A nanobody against an anti-sigma factor antagonist from Nitrospirota

An arginine on a loop stands out from the otherwise helical, leucine-rich site on our target, an anti-sigma factor antagonist from Nitrospirota. The binder is a nanobody, numbered sequentially rather than by an antibody scheme. Every structure and every effect on binding described here comes from computation, not from experiment.

Target sequence: MVDVVVRSVKGATVVDLHGRLDYRARWQLKAVINQCCLTEPEHLIVNLEDVTFIDSAGLGFLVLAYLRFTGLKRRMTWIQPKGAMATVFDDLRLRELVPIFTTEQEALAIV

Starting nanobody: QVQLVESGGGLVQAGGSLRLSCAASGFTYRIIMSRWYRQAPGKEREWVAAIPDTDGSTYYADSVKGRFTISRDNAKNTVYLQMNSLKPEDTAVYYCNVLELDEDFALHDYWGQGTQVTVSA

Backbone model:
């Protein structure tokens, strides 16, 4: 299960994800991304700092969300998980596609 | 069985052009993104270009932007890389890669065998 918190921060909407990003997270992720696509913030930040597990299904949902949101011509960025979990993006080479930052402050600083 | 077959590589003089093709077959599920990578001898494989299956957007590494164009023919299930104004530093084995989203929403990638591009000065 993944817990989702949505908040507004200067110029962006931040989606904080906590816990496990696997197949069971699909409904929570679908619901929150659908809502963000309706409100269309200029910048959506998906915060993975407190994600403790992510598998191929979790990556699939994240990439689909990215493609859908950027298809609306709005910006999405991610904040990577802490520690060793941050390497999850390397196997599928996702860092070339998605702007991924270490901290929220870095993500907010982009112009 | 899933297959990606690259073609169109070869030897060309600097300033020339080549068109690479990547024919995909055997996929059961949705291909959501197709990508080109390249690897020069003694170097790490590097990303070159990407095309998602959605809105016609295309993405390029800075080193090829303005010179290379990725495109897709869905009827032929084939992705292309048009390479213009080639430079000796573009010499590499070029690899096709796709991301497939399966019925359980898991991402899988697949790689072709690669095609050699050699650009002589």
């Amino acid at each position: 299960m993944v817990d989702v918190v949505v908040r507004s921060v200067k110029g962006a909407t931040v989606v904080d994800l906590h816990g496990r990003l696997d197949y069971r997270a699909r409904w929570q992720l679908k619901a929150v991304i659908n809502q963000c696509c309706l409100t269309e913030p200029e910048h959506l930040i998906v915060n993975l700092e407190d994600v403790t597990f992510i598998d191929s299904a979790g990556l699939g949902f994240l990439v689909l969300a990215y493609l859908r949101f950027t298809g609306l011509k709005r910006r999405m960025t991610w904040i990577q998980p802490k520690g060793a979990m941050a390497t999850v993006f390397d196997d599928l080479r996702l860092r070339e596609l998605v702007p991924i930052f270490t901290t929220e402050q870095e993500a907010l600083a982009i112009v | 069985q899933v297959q990606l077959v690259e073609s169109g590589g070869g030897l060309v003089q600097a300033g020339g052009s080549l068109r690479l093709s990547c024919a995909a077959s055997g996929f059961t599920y949705r291909i959501i993104m197709s990508r080109w990578y390249r690897q020069a001898p003694g170097k790490e494989r590097e990303w070159v270009a990407a095309i998602p299956d959605t809105d016609g957007s295309t993405y390029y590494a800075d080193s090829v932007k303005g010179r290379f164009t990725i495109s897709r023919d869905n009827a032929k299930n084939t992705v292309y890389l048009q390479m213009n104004s080639l430079k000796p530093e573009d010499t590499a084995v070029y690899y096709c890669n796709v991301l497939e989203l399966d019925e359980d929403f898991a991402l899988h990638d697949y790689w072709g065998q690669g095609t050699q591009v050699t650009v002589s000065a």

In the starting model, CDR3 lays Leu101, Phe105 and Leu107 across the target surface from Leu59 to Leu64, and Leu107 makes a main-chain hydrogen bond with target Ser56. From CDR1, Arg35 hydrogen-bonds to the backbone of target Leu92 and of Arg93, the loop arginine, while Met33 rests on target Leu97. All changes are made in the nanobody, and this design is the first running best.

Trial 1 changes arginine 35 to isoleucine and alanine 106 to tryptophan, and ranks far lower. The variant cannot be placed reliably on the target. Isoleucine has no way to replace the arginine's hydrogen bonds, and tryptophan may be too bulky beside target Ser56, so either could be responsible.

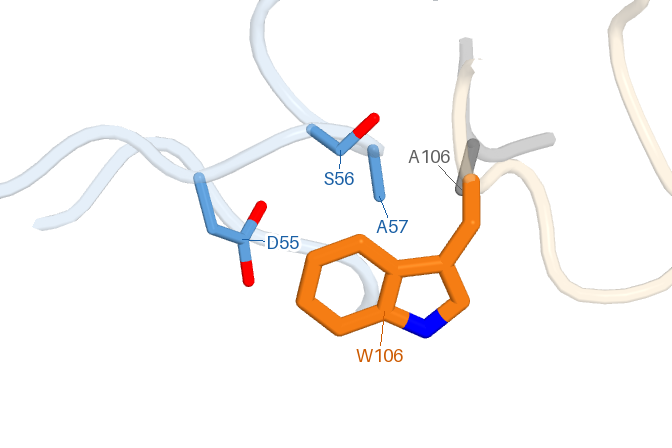
Alanine 106 to tryptophan, overlaid on the earlier pose, with the old side chain gray, the new one orange and target Asp55, Ser56 and Ala57 blue. Here and below, any dashes link polar atoms that lie close in one sampled model; the text follows the consensus of the predictions, so the two can differ.

In trial 2, isoleucine 32 to glutamate with aspartate 104 to serine is expected to reduce affinity sharply. Ile32 only grazes target Val63, Leu64 and Leu67, and Asp104 lies against target Tyr23. The new arrangement is uncertain, but a carboxylate beside that greasy patch would plausibly shed water without finding a partner.

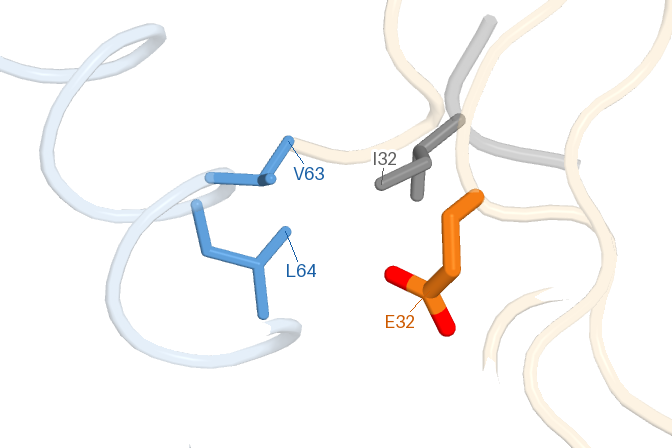
Isoleucine 32 to glutamate, beside target Val63 and Leu64.

Trial 3 pairs arginine 35 to tryptophan with aspartate 55 to glutamate and ranks far worse, leaving no dependable model of the complex. Glutamate keeps the charge that binder Asp55 uses in a salt bridge to target Lys73, so suspicion falls more on the tryptophan. Its rigid ring is a poor substitute for a flexible side chain donating hydrogen bonds to the target backbone.

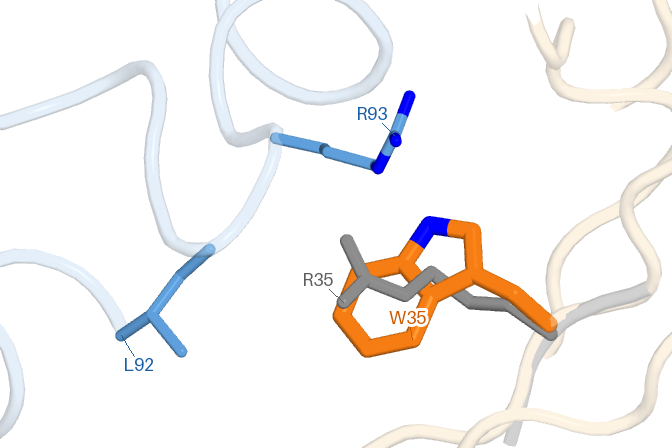
Arginine 35 to tryptophan, overlaid on the earlier pose near target Leu92 and Arg93.

Leucine 101 to asparagine, alanine 106 to leucine and leucine 107 to serine make up trial 4, which ranks much lower. In the running best, Leu101 covers target Gly60 and Leu64, and Leu107 meets target Leu59, Gly60, Val63 and Leu92. No clear binding mode emerges, probably because small polar side chains cover this hydrophobic surface badly.

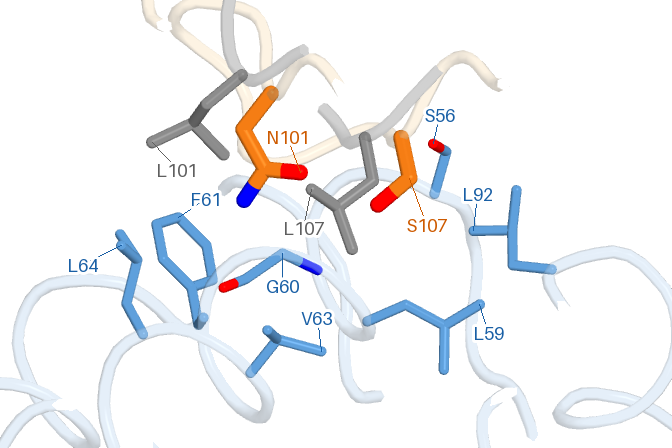
Leucine 107 to serine and leucine 101 to asparagine, overlaid on the earlier pose by target Leu59, Gly60, Val63 and Leu64.

Trial 5 takes leucine 107 to tyrosine and aspartate 109 to serine, and is expected to reduce affinity greatly. Both original residues touch target Leu92, while the variant's contacts cannot be trusted. A long, flat ring with a hydroxyl may fit poorly where a branched leucine sits.

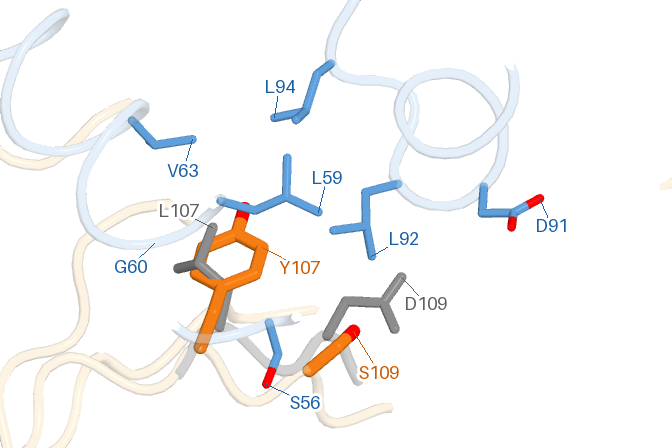
Leucine 107 to tyrosine and aspartate 109 to serine, with target Leu59, Val63 and Leu92.

With leucine 101 to phenylalanine and leucine 107 to phenylalanine, trial 6 ranks far worse. The nanobody finds no convincing orientation even though both positions stay hydrophobic. That suggests the surface around target Gly60 selects for size and shape as well as greasiness.

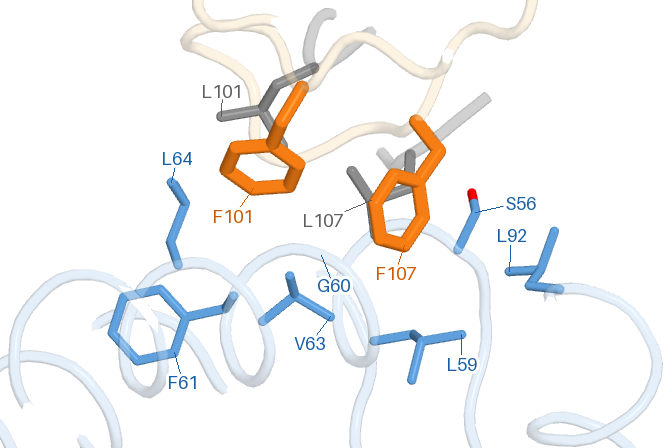
Leucines 101 and 107 to phenylalanine, around target Leu59, Gly60, Val63 and Leu64.

Trial 7 combines aspartate 55 to serine, leucine 99 to phenylalanine and aspartate 109 to glutamine, and ranks about level with the running best. Phe99 presses on target Leu92 and Leu94, which leucine only brushes, and Gln109 stays against target Leu92. However, Ser55 gives up the salt bridge to target Lys73, and binder Leu107 loses target Val63 and Leu92. Gains and losses may cancel, and the starting design stays.

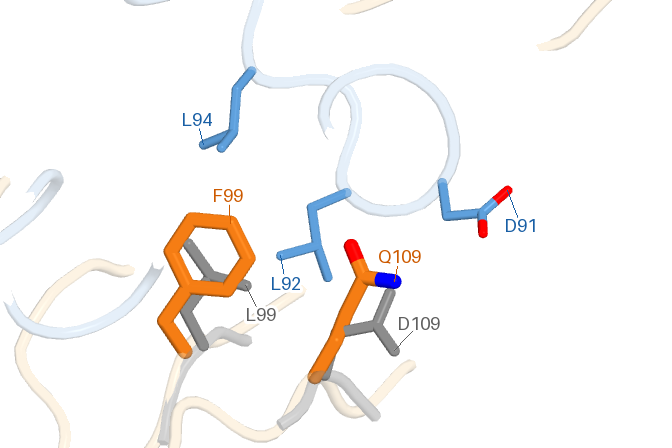
Leucine 99 to phenylalanine and aspartate 109 to glutamine, by target Asp91, Leu92 and Leu94.

Trial 8, proline 52 to asparagine with alanine 106 to aspartate, is expected to enhance affinity. Where proline leans on target Leu67, the asparagine hydrogen-bonds to the backbone of target Glu96, and position 106 shifts from target Ser56 to Ala57. Glu96 also gains a salt bridge with binder Arg35 and contact with Met33. At target Arg93, binder Trp47 takes over from Tyr37 and the Arg35 hydrogen bond lapses, while binder Asp55 parts from target Lys73. Fuller engagement of Glu96 plausibly outweighs those losses, though neither change is tested alone. Both are carried forward.

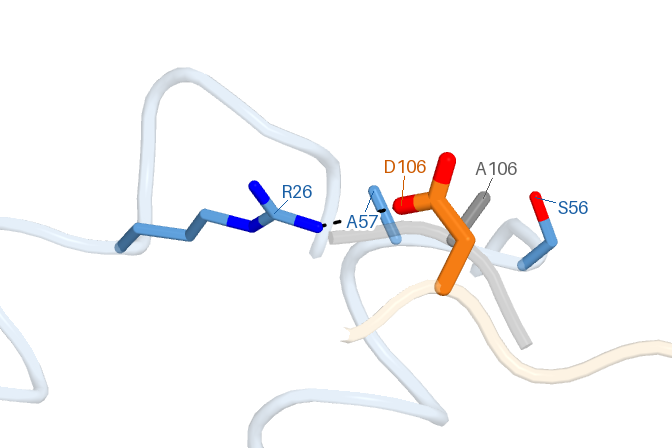
Alanine 106 to aspartate, near target Arg26, Ser56 and Ala57.

Arginine 30 to leucine and serine 57 to arginine follow in trial 9, and the design ranks higher. Position 30 skims target Leu67 before and after. Ser57 has no lasting partner, but the longer arginine hydrogen-bonds to the backbone of target Leu97, and binder Arg35 recovers its bond to target Arg93. The benefit could come from these bonds or from removing a charge near a hydrophobic patch. Both changes join the running best.

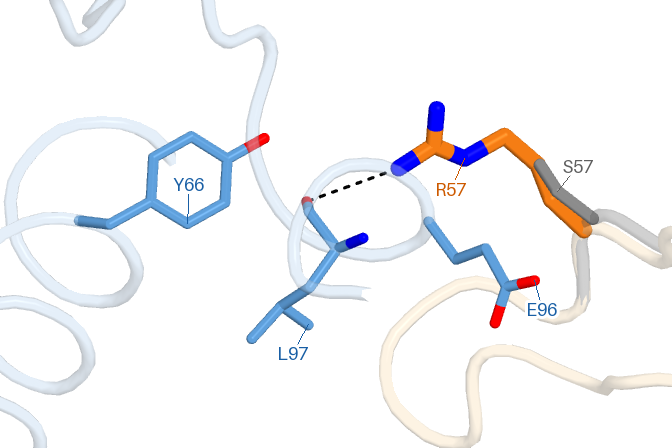
Serine 57 to arginine, with target Tyr66, Glu96 and Leu97.

Trial 10 changes alanine 50 to lysine, tyrosine 59 to arginine and aspartate 109 to valine, and ranks far lower. In the running best, Tyr59 lies against target Glu96 and bonds to its backbone, Ala50 just reaches the same residue, and Asp109 touches target Leu92. Positive charge near a glutamate looks attractive, yet the complex becomes ill defined. Perhaps lysine lacks room, or the new charges repel binder Arg35.

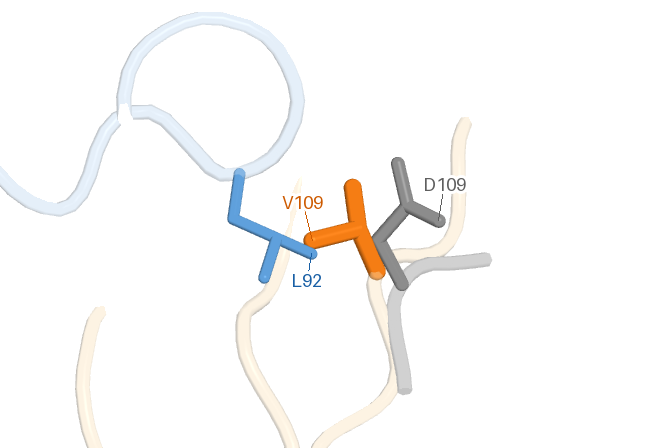
Aspartate 109 to valine, beside target Leu92.

In trial 11, asparagine 52 to glutamine and leucine 107 to asparagine are expected to reduce affinity substantially. There is no trustworthy geometry to inspect. An extra methylene could misplace the amide that bonds to target Glu96, and a polar residue at 107 is an unlikely match for target Leu59 and Val63.

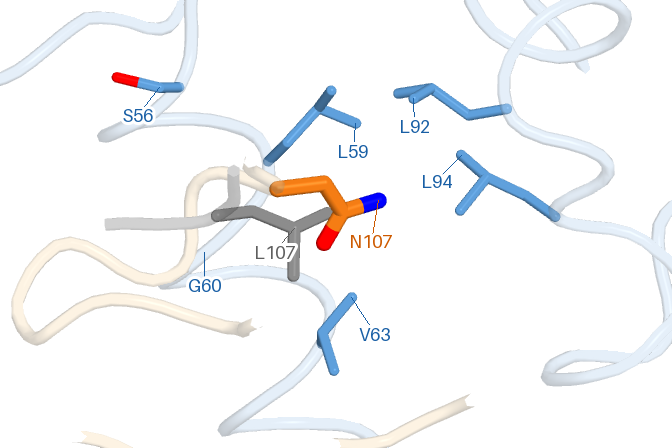
Leucine 107 to asparagine, overlaid on the earlier pose among target Ser56, Leu59 and Val63.

Trial 12 brings arginine 57 to isoleucine and leucine 99 to tyrosine, and ranks much worse. Tyr99 settles against target Leu92 and hydrogen-bonds to its backbone, but Ile57 loses the bond to target Leu97. Binder Phe105, Leu107 and Asp109 also come away from target Phe61, Val63 and Leu92, respectively. The new hydrogen bond apparently cannot pay for the lost one and a loosened CDR3.

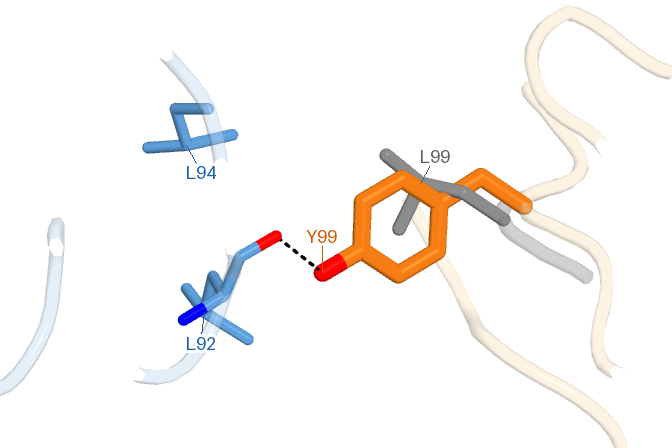
Leucine 99 to tyrosine, next to target Leu92 and Leu94.

Leucine 101 to isoleucine with leucine 107 to phenylalanine, trial 13, ranks far lower. Ile101 adds target Val63 to its neighbors, and Phe107 extends to target Leu92 and Leu94, while binder Asp109 leaves Leu92. These richer contacts do not explain the drop, though it agrees with the earlier variants carrying a ring at 107.

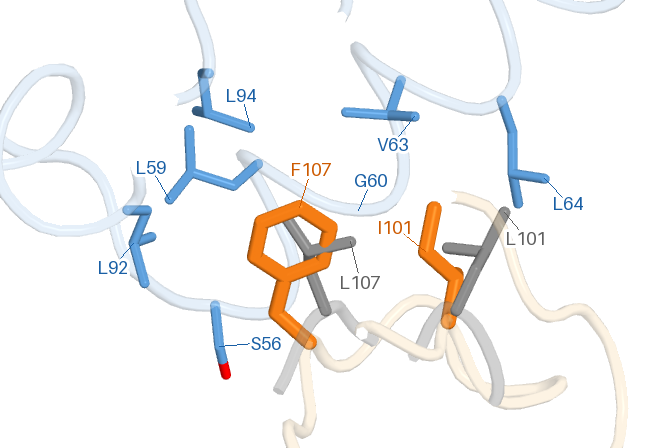
Leucine 107 to phenylalanine and leucine 101 to isoleucine, with target Leu59, Val63, Leu64 and Leu92.

For trial 14, asparagine 52 to histidine and leucine 101 to valine give a design that ranks far worse. His52 keeps the bond to target Glu96 and adds contact with Leu97, but binder Arg57 and Tyr59 lose their hold on those residues. The shorter Val101 retains target Leu64 and lets go of Gly60. Binder Tyr29 and Ile32 gain hydrophobic contacts, seemingly too little to compensate.

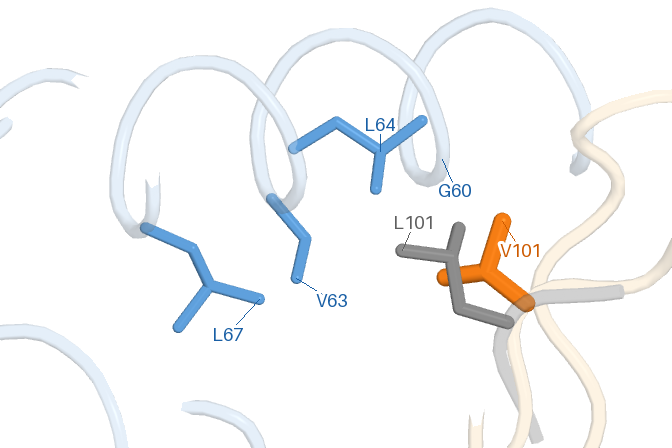
Leucine 101 to valine, facing target Gly60, Val63, Leu64 and Leu67.

Trial 15 changes methionine 33 to isoleucine and phenylalanine 105 to tyrosine, leaving predicted affinity essentially unchanged. Ile33 still meets target Glu96 and Leu97, and Tyr105 keeps target Leu64 but not Phe61. Binder Ala50 closes on Glu96, while Arg35 drops its bond to target Arg93. These conservative replacements seem to preserve the important packing, but neither is kept.

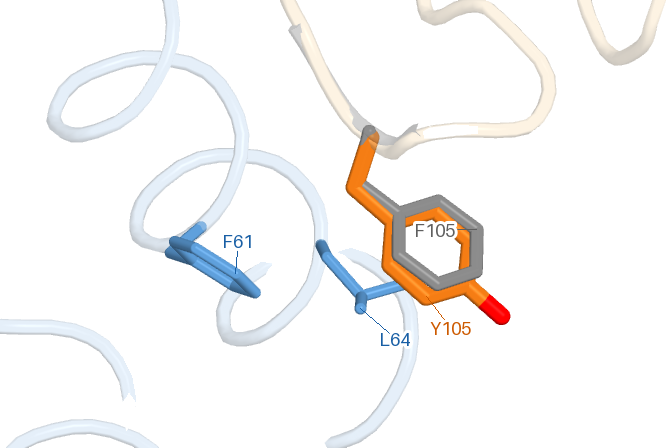
Phenylalanine 105 to tyrosine, by target Phe61 and Leu64.

Threonine 54 to tryptophan and leucine 99 to proline, in trial 16, are expected to reduce affinity steeply. Thr54 sits against target Leu67, Leu99 lightly touches target Leu92 and Leu94, and the variant's placement is unresolved. Tryptophan may crowd the helix, or proline, lacking a backbone NH, may distort the base of CDR3.

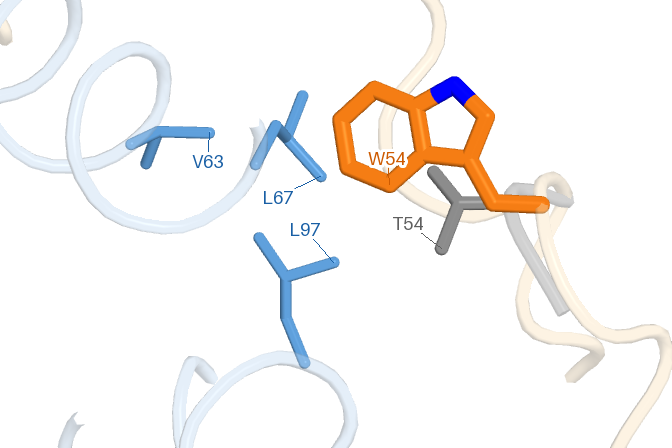
Threonine 54 to tryptophan, overlaid on the earlier pose near target Val63, Leu67 and Leu97.

Trial 17 combines isoleucine 32 to leucine, glutamate 100 to tyrosine and aspartate 109 to threonine, and ranks better. Ile32 by now rests on target Leu97, and leucine spans both Leu97 and Val63. Position 100 has no consistent target contact either way, and Thr109 draws back from target Leu92. Binder Thr54 and Leu107 lose target Leu67 and Val63, respectively, and Arg57 loses its hydrogen bond. The bridging leucine or the removal of negative charge may help, but the contacts alone do not settle it. All three changes are carried forward.

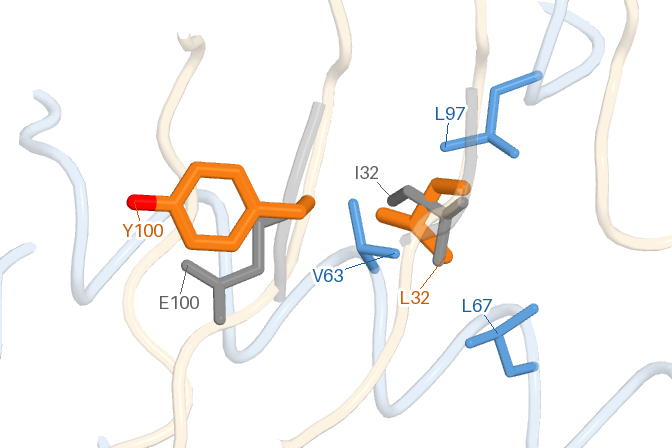
Isoleucine 32 to leucine and glutamate 100 to tyrosine, with target Val63, Leu67 and Leu97.

With leucine 30 to methionine and tyrosine 59 to phenylalanine, trial 18 ranks about the same. Met30 remains at the fringe of target Leu67, and binder Leu32 slips off target Val63. Phe59 still lies on target Glu96 but has no hydroxyl to bond with its backbone. Binder Arg57 now makes such a bond, which may compensate. The running best is unchanged.

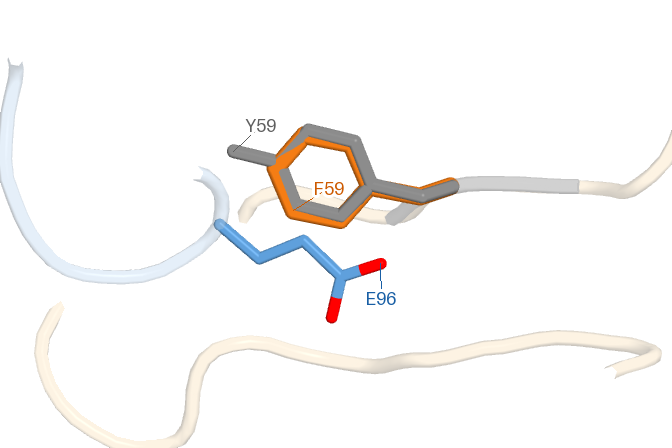
Tyrosine 59 to phenylalanine, beside target Glu96.

Trial 19, alanine 50 to lysine with leucine 99 to histidine, ranks much lower. As with the previous lysine at 50, no credible complex results, which hints at limited room near target Glu96. Histidine also puts a polar ring where leucine borders target Leu92, Leu94 and Leu97, so the blame cannot be assigned.

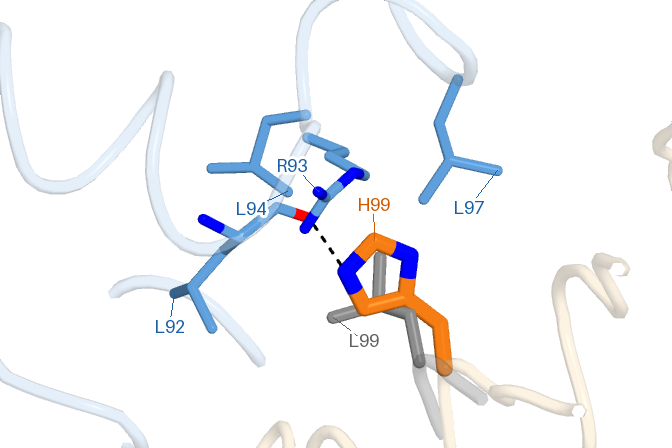
Leucine 99 to histidine, near target Leu92, Arg93, Leu94 and Leu97.

The best design overall comes from trial 17 and ranks far higher than the start. Its new residues are Leu30, Leu32, Asn52, Arg57, Tyr100, Asp106 and Thr109, and its interface is predicted with confidence.

Final nanobody: QVQLVESGGGLVQAGGSLRLSCAASGFTYLILMSRWYRQAPGKEREWVAAINDTDGRTYYADSVKGRFTISRDNAKNTVYLQMNSLKPEDTAVYYCNVLYLDEDFDLHTYWGQGTQVTVSA

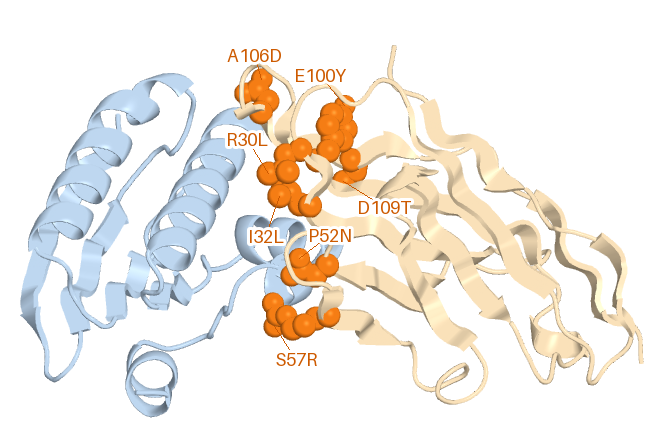
The whole final complex, with the target pale blue, the binder pale orange and side chains that differ from the start as orange spheres.

The predictions favor a binder that covers the target's hydrophobic surface with moderately sized side chains. Binder Leu101 lies over target Gly60 and Leu64, Leu107 sits on target Leu59 with its backbone bonded to Ser56, and Leu32 bridges target Val63 and Leu97. Binder Asp106 sits alongside, against target Ser56 and Ala57. There is some latitude at 33, for methionine or isoleucine, and at 105, for phenylalanine or tyrosine.

Along the target stretch from Leu92 to Leu97, they favor hydrogen-bond donors that reach the backbone. Binder Arg35 does this while pairing with the charge of target Glu96, despite lying near the like charge of Arg93, on which binder Trp47 rests. Binder Asn52 and an aromatic ring at 59 complete the hold on Glu96.

Because changes always come in groups, the cautions apply to combinations more firmly than to single residues. The predictions disfavor replacing binder Arg35, exchanging Leu101 or Leu107 even for other hydrophobic residues, and introducing glutamate at 32, lysine at 50, or a polar ring or proline at 99.